Mutations in a minibinder against a bacterial Mut7-C RNase domain-containing protein

The binder covered a patch of the Mut7-C RNase domain-containing protein made up of a short strand, its neighbouring loops and parts of several helices. This surface offered exposed backbone, aromatic and aliphatic side chains, and scattered positive charges.

Target sequence: MEDFRGQKPRFFLDAMLGRLNKWLRVLGYDSICRRILDQDLAPPRLKDGRILLTRHRKSAQRLERVLLLNGNHVENQLAELRSKLEIDPDRSQWFSRCLVCNTLLTEAPAEKIRENVPEHVYHENILKIRFCRFCGRCYWPGTHRIRMEEQLRQWGF

Starting binder, 63 residues: PSPDDFRTVADLDRFLADGGVMSAGANRALRRIRRAGDAKFAELLDENEDEFVELFELFDDDQ

Computed backbone of the complex, before any changes:
Amino acid sequence: MEDFRGQKPRFFLDAMLGRLNKWLRVLGYDSICRRILDQDLAPPRLKDGRILLTRHRKSAQRLERVLLLNGNHVENQLAELRSKLEIDPDRSQWFSRCLVCNTLLTEAPAEKIRENVPEHVYHENILKIRFCRFCGRCYWPGTHRIRMEEQLRQWGF
Amino acid sequence: PSPDDFRTVADLDRFLADGGVMSAGANRALRRIRRAGDAKFAELLDENEDEFVELFELFDDDQ
């Protein structure tokens, strides 16, 4: 069954692409980032279903679901992904994932808000606080998020 | 940002509240720092740096 919201590719990024990994998670994509091992390149990696992103030509040579990125900077790398994979993430996807552990965020339980969030934030943001049930981090719309949204717009999203 | 960018508890507290992410560990450290006051701020921030490092890295978005 296809998700009509354009879901999507899931990514496996070479360890050198840590900044891109964060931005893919900001956009709402399921993305992991670590050193690529020989076993990751062997069949049947297709059961994982991830598109492997790398800047190393050798890693890209032998595999159908590997994309070689030429850009040095996140802006150019995202432009390559948009061109080659035609990704067009809906803004409703943005900020739906924990940036540290890749888990989808949920509504925050009240005790987790009290435990993890400064009191000032709680009173102003209670309906907007999201929670990662895996690592316990709380997220809310702050100046950091505003800056990231501006950056995404400048990059054409 | 770096720990040296903050002079007082209020500076750190506002930066984190405005930033948009917090963990239980960092919030506990912040409460300890808040309790001790500005006189021990630099010492306690340094002693608890590990709790804040990941948050500071998340807030540093320059590529």
């Amino acid at each position: 069954m296809e998700d009509f919201r354009g879901q999507k590719p899931r990514f496996f990024l070479d360890a050198m692409l840590g900044r891109l990994n964060k931005w893919l998670r900001v956009l709402g994509y399921d993305s992991i980032c670590r050193r690529i091992l020989d076993q990751d390149l062997a069949p049947p990696r297709l059961k994982d279903g991830r598109i492997l992103l790398t800047r190393h030509r050798k890693s890209a040579q032998r595999l159908e679901r590997v994309l070689l990125l030429n850009g040095n900077h996140v802006e150019n790398q995202l432009a390559e992904l948009r061109s080659k994979l035609e990704i067009d993430p809906d803004r409703s996807q943005w900020f739906s994932r924990c940036l540290v552990c890749n888990t989808l965020l949920t509504e925050a339980p009240a005790e987790k808000i009290r435990e993890n969030v400064p009191e000032h934030v709680y009173h102003e943001n209670i309906l907007k606080i999201r929670f990662c049930r895996f690592c316990g981090r709380c997220y809310w719309p702050g100046t950091h998020r505003i800056r990231m949204e501006e950056q995404l717009r400048q990059w054409g999203f | 940002p770096s720990p040296d960018d903050f002079r007082t508890v209020a500076d750190l507290d506002r930066f984190l509240a405005d930033g948009g992410v917090m963990s239980a560990g960092a919030n506990r450290a912040l409460r300890r720092i808040r309790r001790a006051g500005d006189a021990k701020f630099a010492e306690l921030l340094d002693e608890n740096e590990d709790e804040f490092v990941e948050l500071f890295e998340l807030f540093d978005d320059d590529q």

All structures were computed, and changes in binding reflect how a structure prediction model rated each mutant's interface, with nothing measured.

In the starting design, the end of the binder's first helix and the following loop formed backbone hydrogen bonds with target Cys138, Trp140 and Thr143. The second helix met target Glu115 and Asn116, while the third lay against target Leu99, Val100, Arg137 and His144. Each mutant was built on the running best, initially this design, and compared with it.

The first mutant, S23T, altered a binder loop serine that grazed target Asn116 and Arg137. It underperformed in silico. Threonine packed against Arg137, but the binder's terminal Gln63 left target Trp155. The branched side chain may have suited the loop's shape less well.

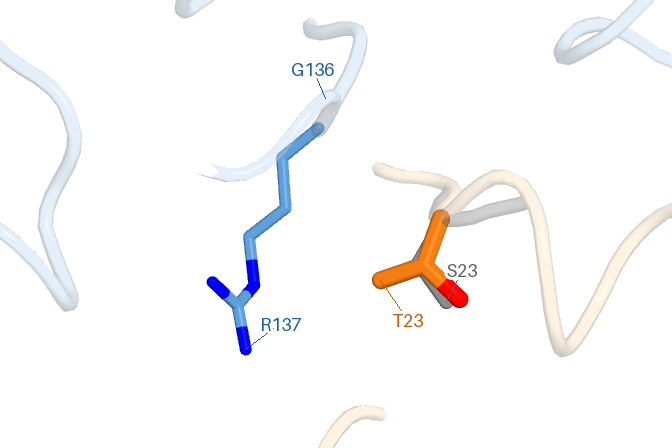
S23T beside target Gly136 and Arg137, with the old side chain in gray, the new one in orange and target residues in blue. Dashes in these pictures mark polar contacts in a single prediction; the text goes by what most predictions agree on, which may be fewer bonds.

G20M added a side chain to the loop glycine whose backbone bonded to that of target Trp140. Predicted binding was reduced. The bond survived, and methionine packed against target Phe95, Tyr139, His144, Arg145 and Met148. These extra contacts may have come at the cost of crowding, or of a backbone conformation that glycine adopts more easily.

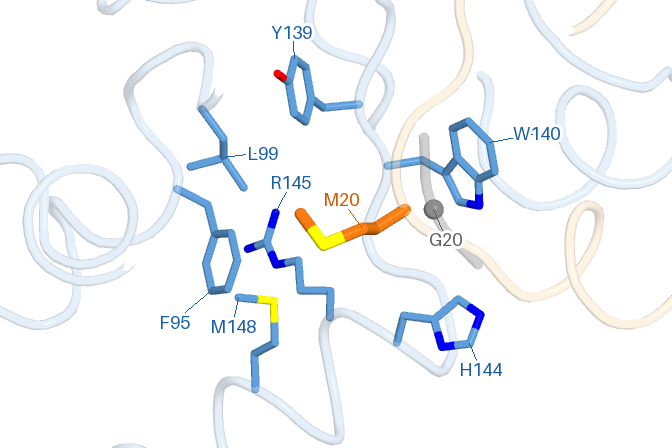
G20M among target Phe95, Leu99, Tyr139, Trp140, His144, Arg145 and Met148.

G19A and L58K came together. Binder Gly19, ending the first helix, had brushed target Gly142 and His144, while Leu58, in the third helix, had packed on target Leu99 and Val100 and bonded through its backbone to His144. The pair underperformed in silico. Ala19 still skimmed His144, but Lys58 made only glancing contact with target Lys22 and Leu99. Trading hydrophobic packing for a positive charge near another lysine was a plausible cost.

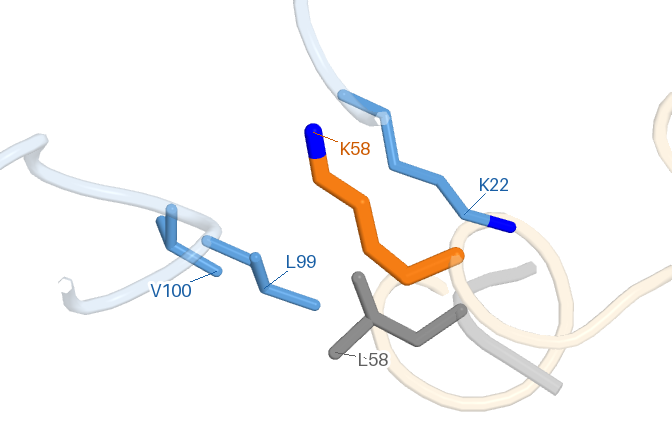
L58K near target Lys22, Leu99 and Val100.

E57R reversed the charge of a third-helix residue that lay just within reach of target Lys22. Predicted binding was essentially unchanged, and the mutation was not kept. The arginine found no lasting partner, suggesting that this position contributed little.

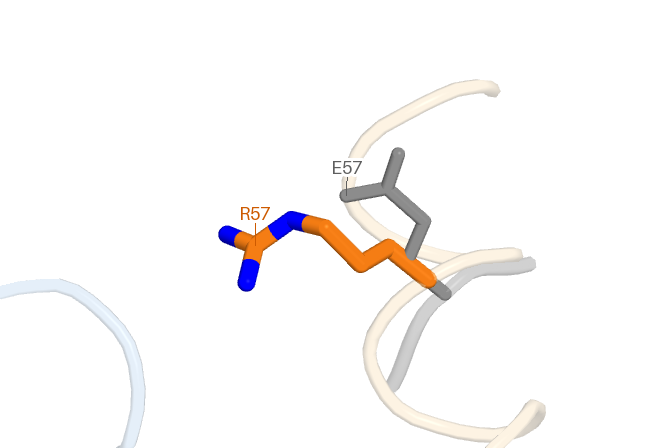
E57R, with no target residue near enough to be drawn.

The next mutant combined G19D, at the binder glycine beside target Gly142 and His144, with E54Y, at a third-helix glutamate that packed on target Val100 and formed a salt bridge with Arg137. Predicted binding fell. Asp19 packed on His144 and made a backbone bond to target Trp140, which binder Ala17 ceased to do. Tyr54 rested on Val100 and Arg137 but could not form the salt bridge. Either mutation could have been responsible.

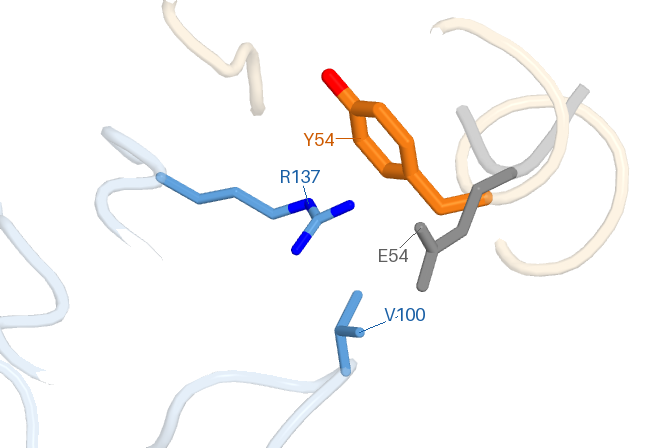
E54Y with target Val100 and Arg137.

D60E lengthened a residue in the binder's tail whose backbone bonded to target Lys22. The mutant performed about as well as the running best in silico and was set aside. Glu60 had no persistent contact, but the backbone of binder Leu58 took up a bond to Lys22, perhaps compensating.

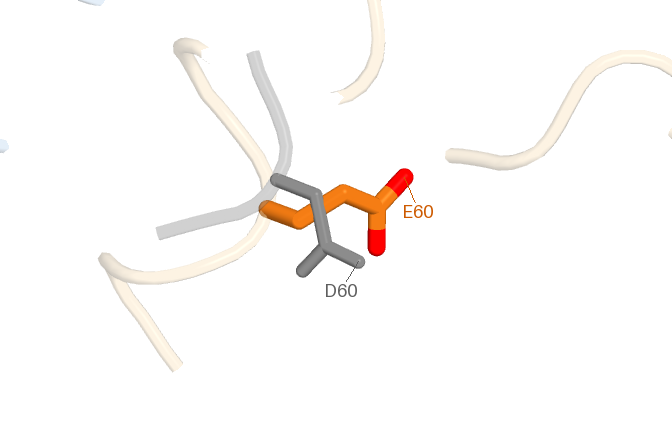
D60E, with no target residue within drawing range.

G20K placed a lysine at the binder glycine paired with the backbone of target Trp140. Predicted binding dropped sharply, and the binder could not be placed with confidence. A long, charged side chain may have been hard to accommodate at so close an approach, particularly near target Arg145.

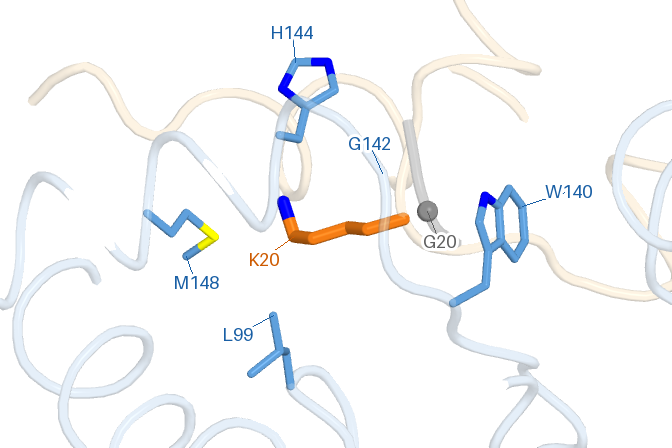
G20K with target Leu99, Trp140, Gly142, His144 and Met148.

V21W enlarged the adjacent loop residue, which packed on target Tyr139. This mutant underperformed by a wide margin in silico. Tryptophan lay against Tyr139 and Arg137, but binder Leu58, Asp60 and Gln63 lost contacts with target Val100, Lys22 and Trp155, respectively. The bulky ring may have disturbed the seating of the third helix and tail.

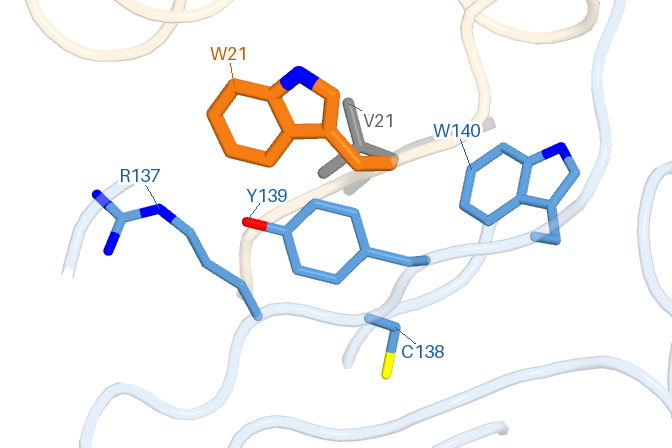
V21W beside target Arg137, Cys138, Tyr139 and Trp140.

S23E was paired with F59K. Binder Ser23 had lightly touched target Asn116 and Arg137, and Phe59, in the third helix, had met target His144 through packing and a backbone bond. Predicted binding was greatly reduced. No reliable arrangement of the complex emerged, so contacts could not show which new charge was the more disruptive.

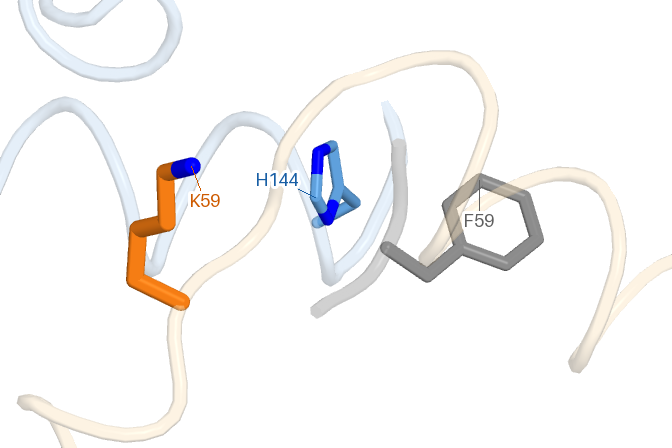
F59K near target His144, with the mutant superimposed on the earlier design's pose.

G19Q and G20I replaced both binder glycines, the first bordering target Gly142 and His144 and the second bonded to Trp140. The double mutant underperformed in silico. Both new residues made backbone bonds to Trp140, and Ile20 packed on target Phe95, Gly142, His144 and Arg145. As with methionine, added packing at position 20 accompanied a poorer prediction, although Gln19 may have shared the cost.

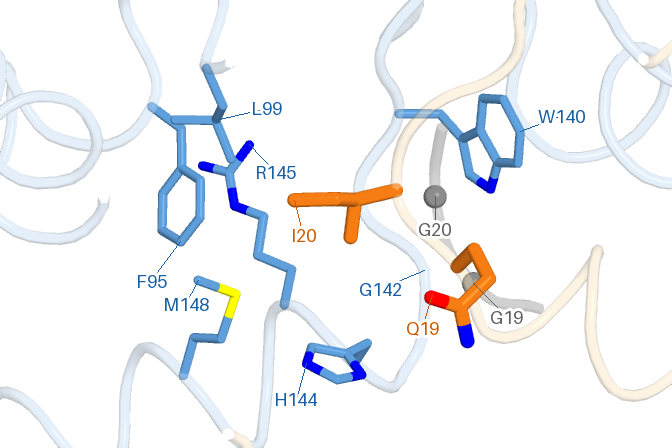
G20I and G19Q among target Phe95, Leu99, Trp140, Gly142, His144, Arg145 and Met148.

G19A was then tested alone, at the binder glycine that skirted target Gly142 and His144. Predicted binding was improved, and this mutant became the running best. Alanine itself hardly met His144, but binder Asp18 gained a hydrogen bond to target Thr143, and binder Val21 and Leu30 packed on target Arg137 and Pro118. Some contacts with target Val100 and Lys22 were lost. Alanine favors helices and may have steadied the end of this one. The result also implicated L58K in the earlier double mutant's decline.

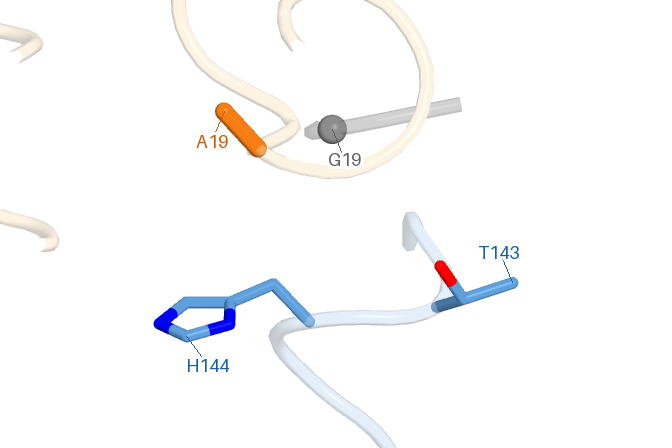
G19A next to target Thr143 and His144.

E54D and L58N shortened the binder's salt-bridge partner for target Arg137 and replaced the leucine that now packed on target Lys22 and Leu99. Together they reduced predicted binding. Asp54 retained the salt bridge, whereas Asn58 kept only a backbone bond to Lys22. Lost hydrophobic packing was the likelier cause, consistent with L58K, though the mutations were not separated.

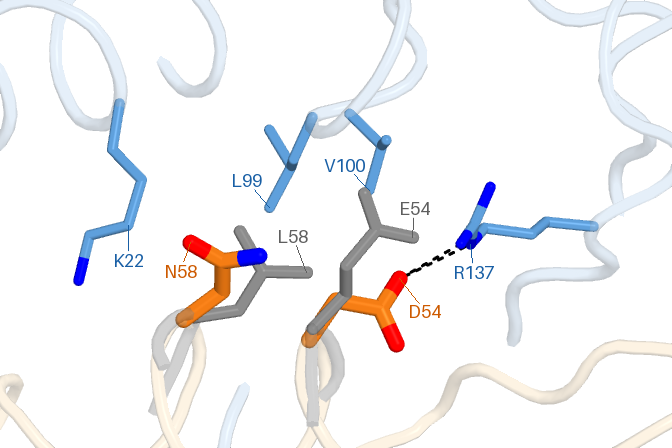
L58N and E54D with target Lys22, Leu99, Val100 and Arg137.

A24I altered a second-helix alanine whose backbone bonded to target Asn116. In silico, it underperformed the running best. Isoleucine packed on Asn116 but the hydrogen bond disappeared, suggesting that a bulky hydrophobic group fitted this polar edge poorly.

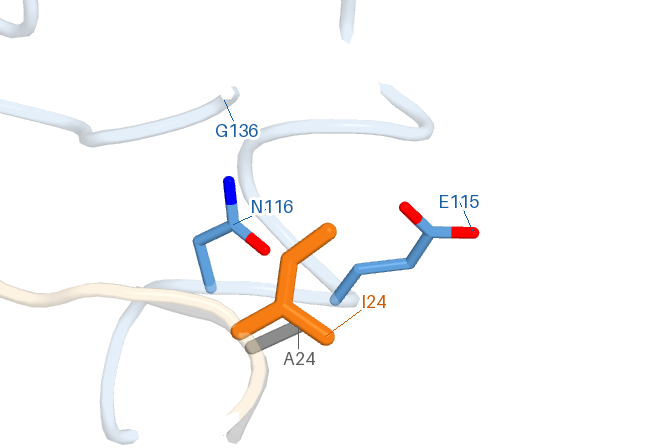
A24I beside target Glu115, Asn116 and Gly136.

S23T was revisited in the Ala19 background, where the binder serine still made slight contact with target Asn116 and Arg137. Predicted binding again declined. Threonine packed on Arg137 as before, and binder Leu58 stopped packing on target Lys22. The repeated result suggested a preference for serine, which the contacts did not clearly explain.

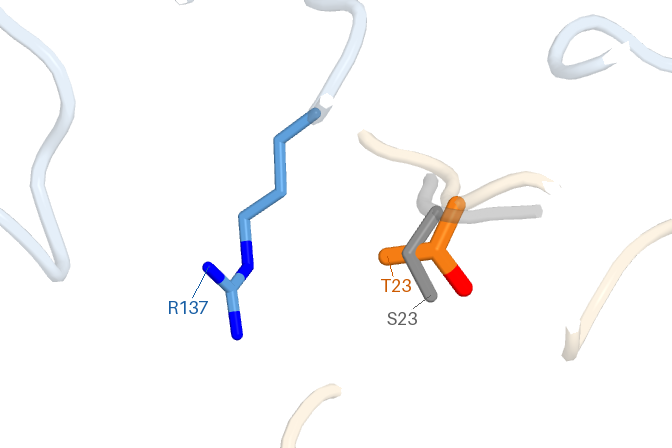
S23T in the Ala19 background, with target Arg137.

A17V enlarged a first-helix alanine that engaged target Trp140 through a backbone bond. The mutant outperformed the running best in silico and replaced it. Valine kept that bond and packed on target His120 and Val121, probably covering hydrophobic surface that alanine could not reach. Binder Asp13 also gained a hydrogen bond to His120, while binder Ala24 lost its bond to target Asn116.

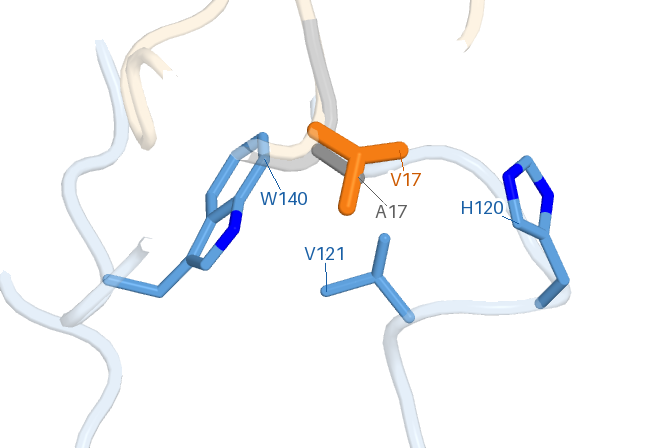
A17V with target His120, Val121 and Trp140.

G20N and V21K changed the binder glycine bonded to target Trp140 and the valine packed on target Arg137 and Tyr139. The loss in predicted binding was large, and the binder's placement became uncertain. Both positions had already proved sensitive, and a lysine facing Arg137 may have added charge repulsion.

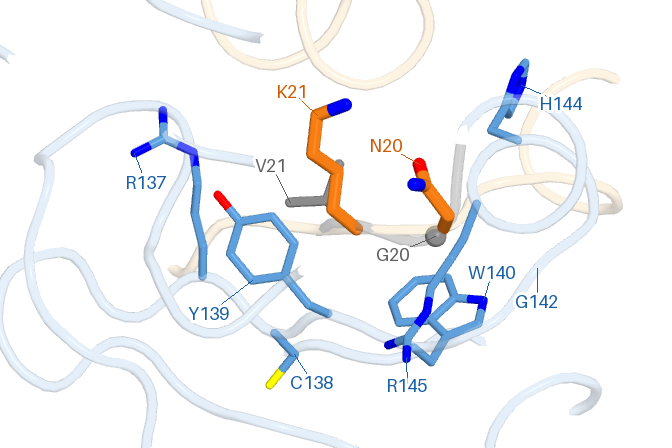
G20N and V21K with target Arg137, Cys138, Tyr139, Trp140, Gly142, His144 and Arg145.

D13E lengthened the first-helix aspartate bonded to target His120, while F59Q replaced the phenylalanine packed on target His144. Predicted binding stayed about the same, and the pair was not adopted. Glu13 packed on His120 without the hydrogen bond, and Gln59 both packed on and bonded to His144. Position 59 therefore seemed not to require an aromatic ring, though opposing effects could have cancelled.

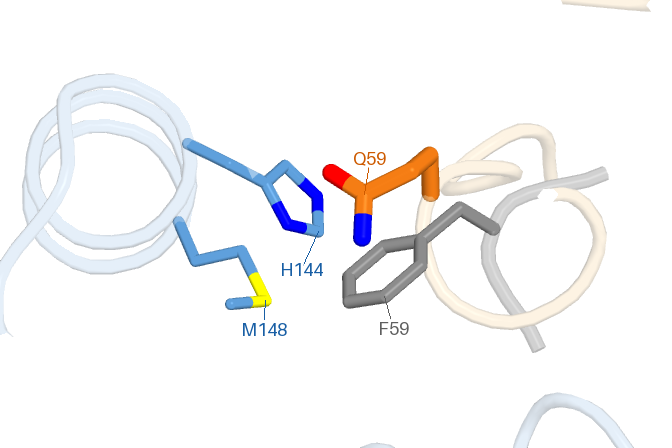
F59Q near target His144 and Met148.

L30E put an acid in place of a second-helix leucine that by now only brushed target Pro118. It underperformed in silico. Glutamate scarcely reached target His120, and binder Asp13 lost its bond to that histidine. The charge may have interfered with Asp13 or weakened the binder's own hydrophobic packing.

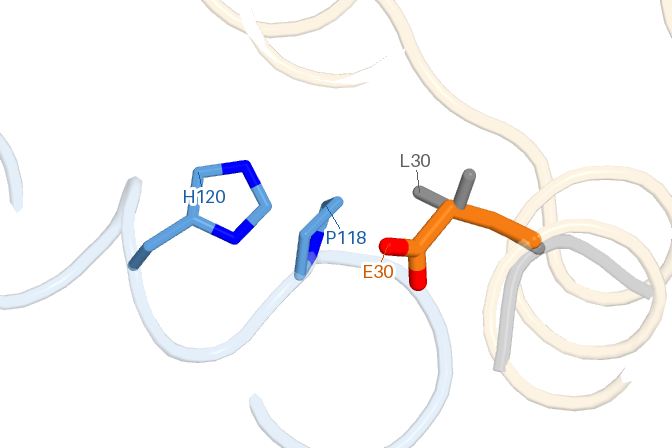
L30E with target Pro118 and His120.

L12F and D13E changed adjacent residues of the first helix, where Leu12 had no regular target contact and Asp13 bonded to target His120. Predicted binding was improved, and both were carried forward. Phe12 remained away from the target, and Glu13 packed on His120. Binder Asp18 and Met22 gained backbone bonds to target His144 and Asn116, and binder Glu54 regained packing on target Val100. Phenylalanine might have adjusted the binder's internal packing, but neither mutation was tested alone.

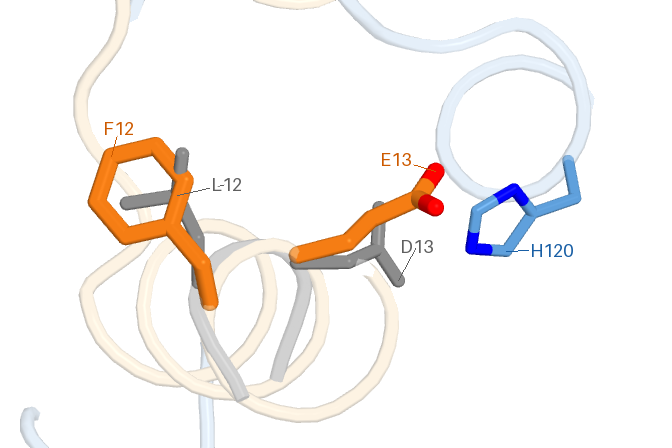
D13E and L12F, with target His120.

This last mutant, carrying L12F, D13E, A17V and G19A, was the best overall. It far outperformed the starting design in silico, and its interface was predicted with confidence.

Final binder: PSPDDFRTVADFERFLVDAGVMSAGANRALRRIRRAGDAKFAELLDENEDEFVELFELFDDDQ

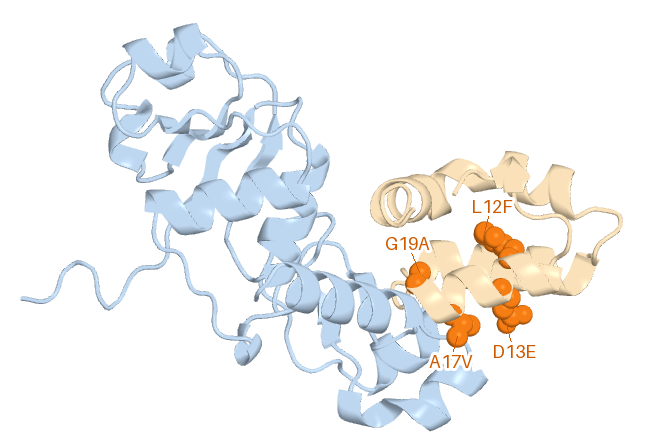
The final complex, with the target in pale blue, the binder in pale orange and side chains that differ from the start as orange spheres.

Overall, the predictions favored a binder whose residues 17 to 22 lay close enough to form backbone bonds with target Cys138, Trp140, Thr143 and His144. Within this stretch they favored valine at 17 against target His120 and Val121, alanine at 19, glycine at 20, and a compact hydrophobic residue at 21 against target Arg137 and Tyr139. Asp18 and Met22 also carried the interface but were never varied. Phe12 and Glu13 were favored as a pair.

Around this core, the preferred designs kept small residues at binder positions 23 and 24, leucine at 30, an acid at 54 opposite target Arg137, and leucine at 58 on target Leu99 and Lys22. Positions 57 and 60 tolerated the substitutions tried, and glutamine at 59 was accepted alongside Glu13. The predictions disfavored every tested replacement of binder Gly20, added bulk at 21, 23 or 24, and mutants that put charged or polar residues in place of Val21, Leu30 or Leu58. Every mutant that introduced a lysine underperformed in silico, and extra contacts often failed to improve predicted binding, especially in the loop beside the target's strand.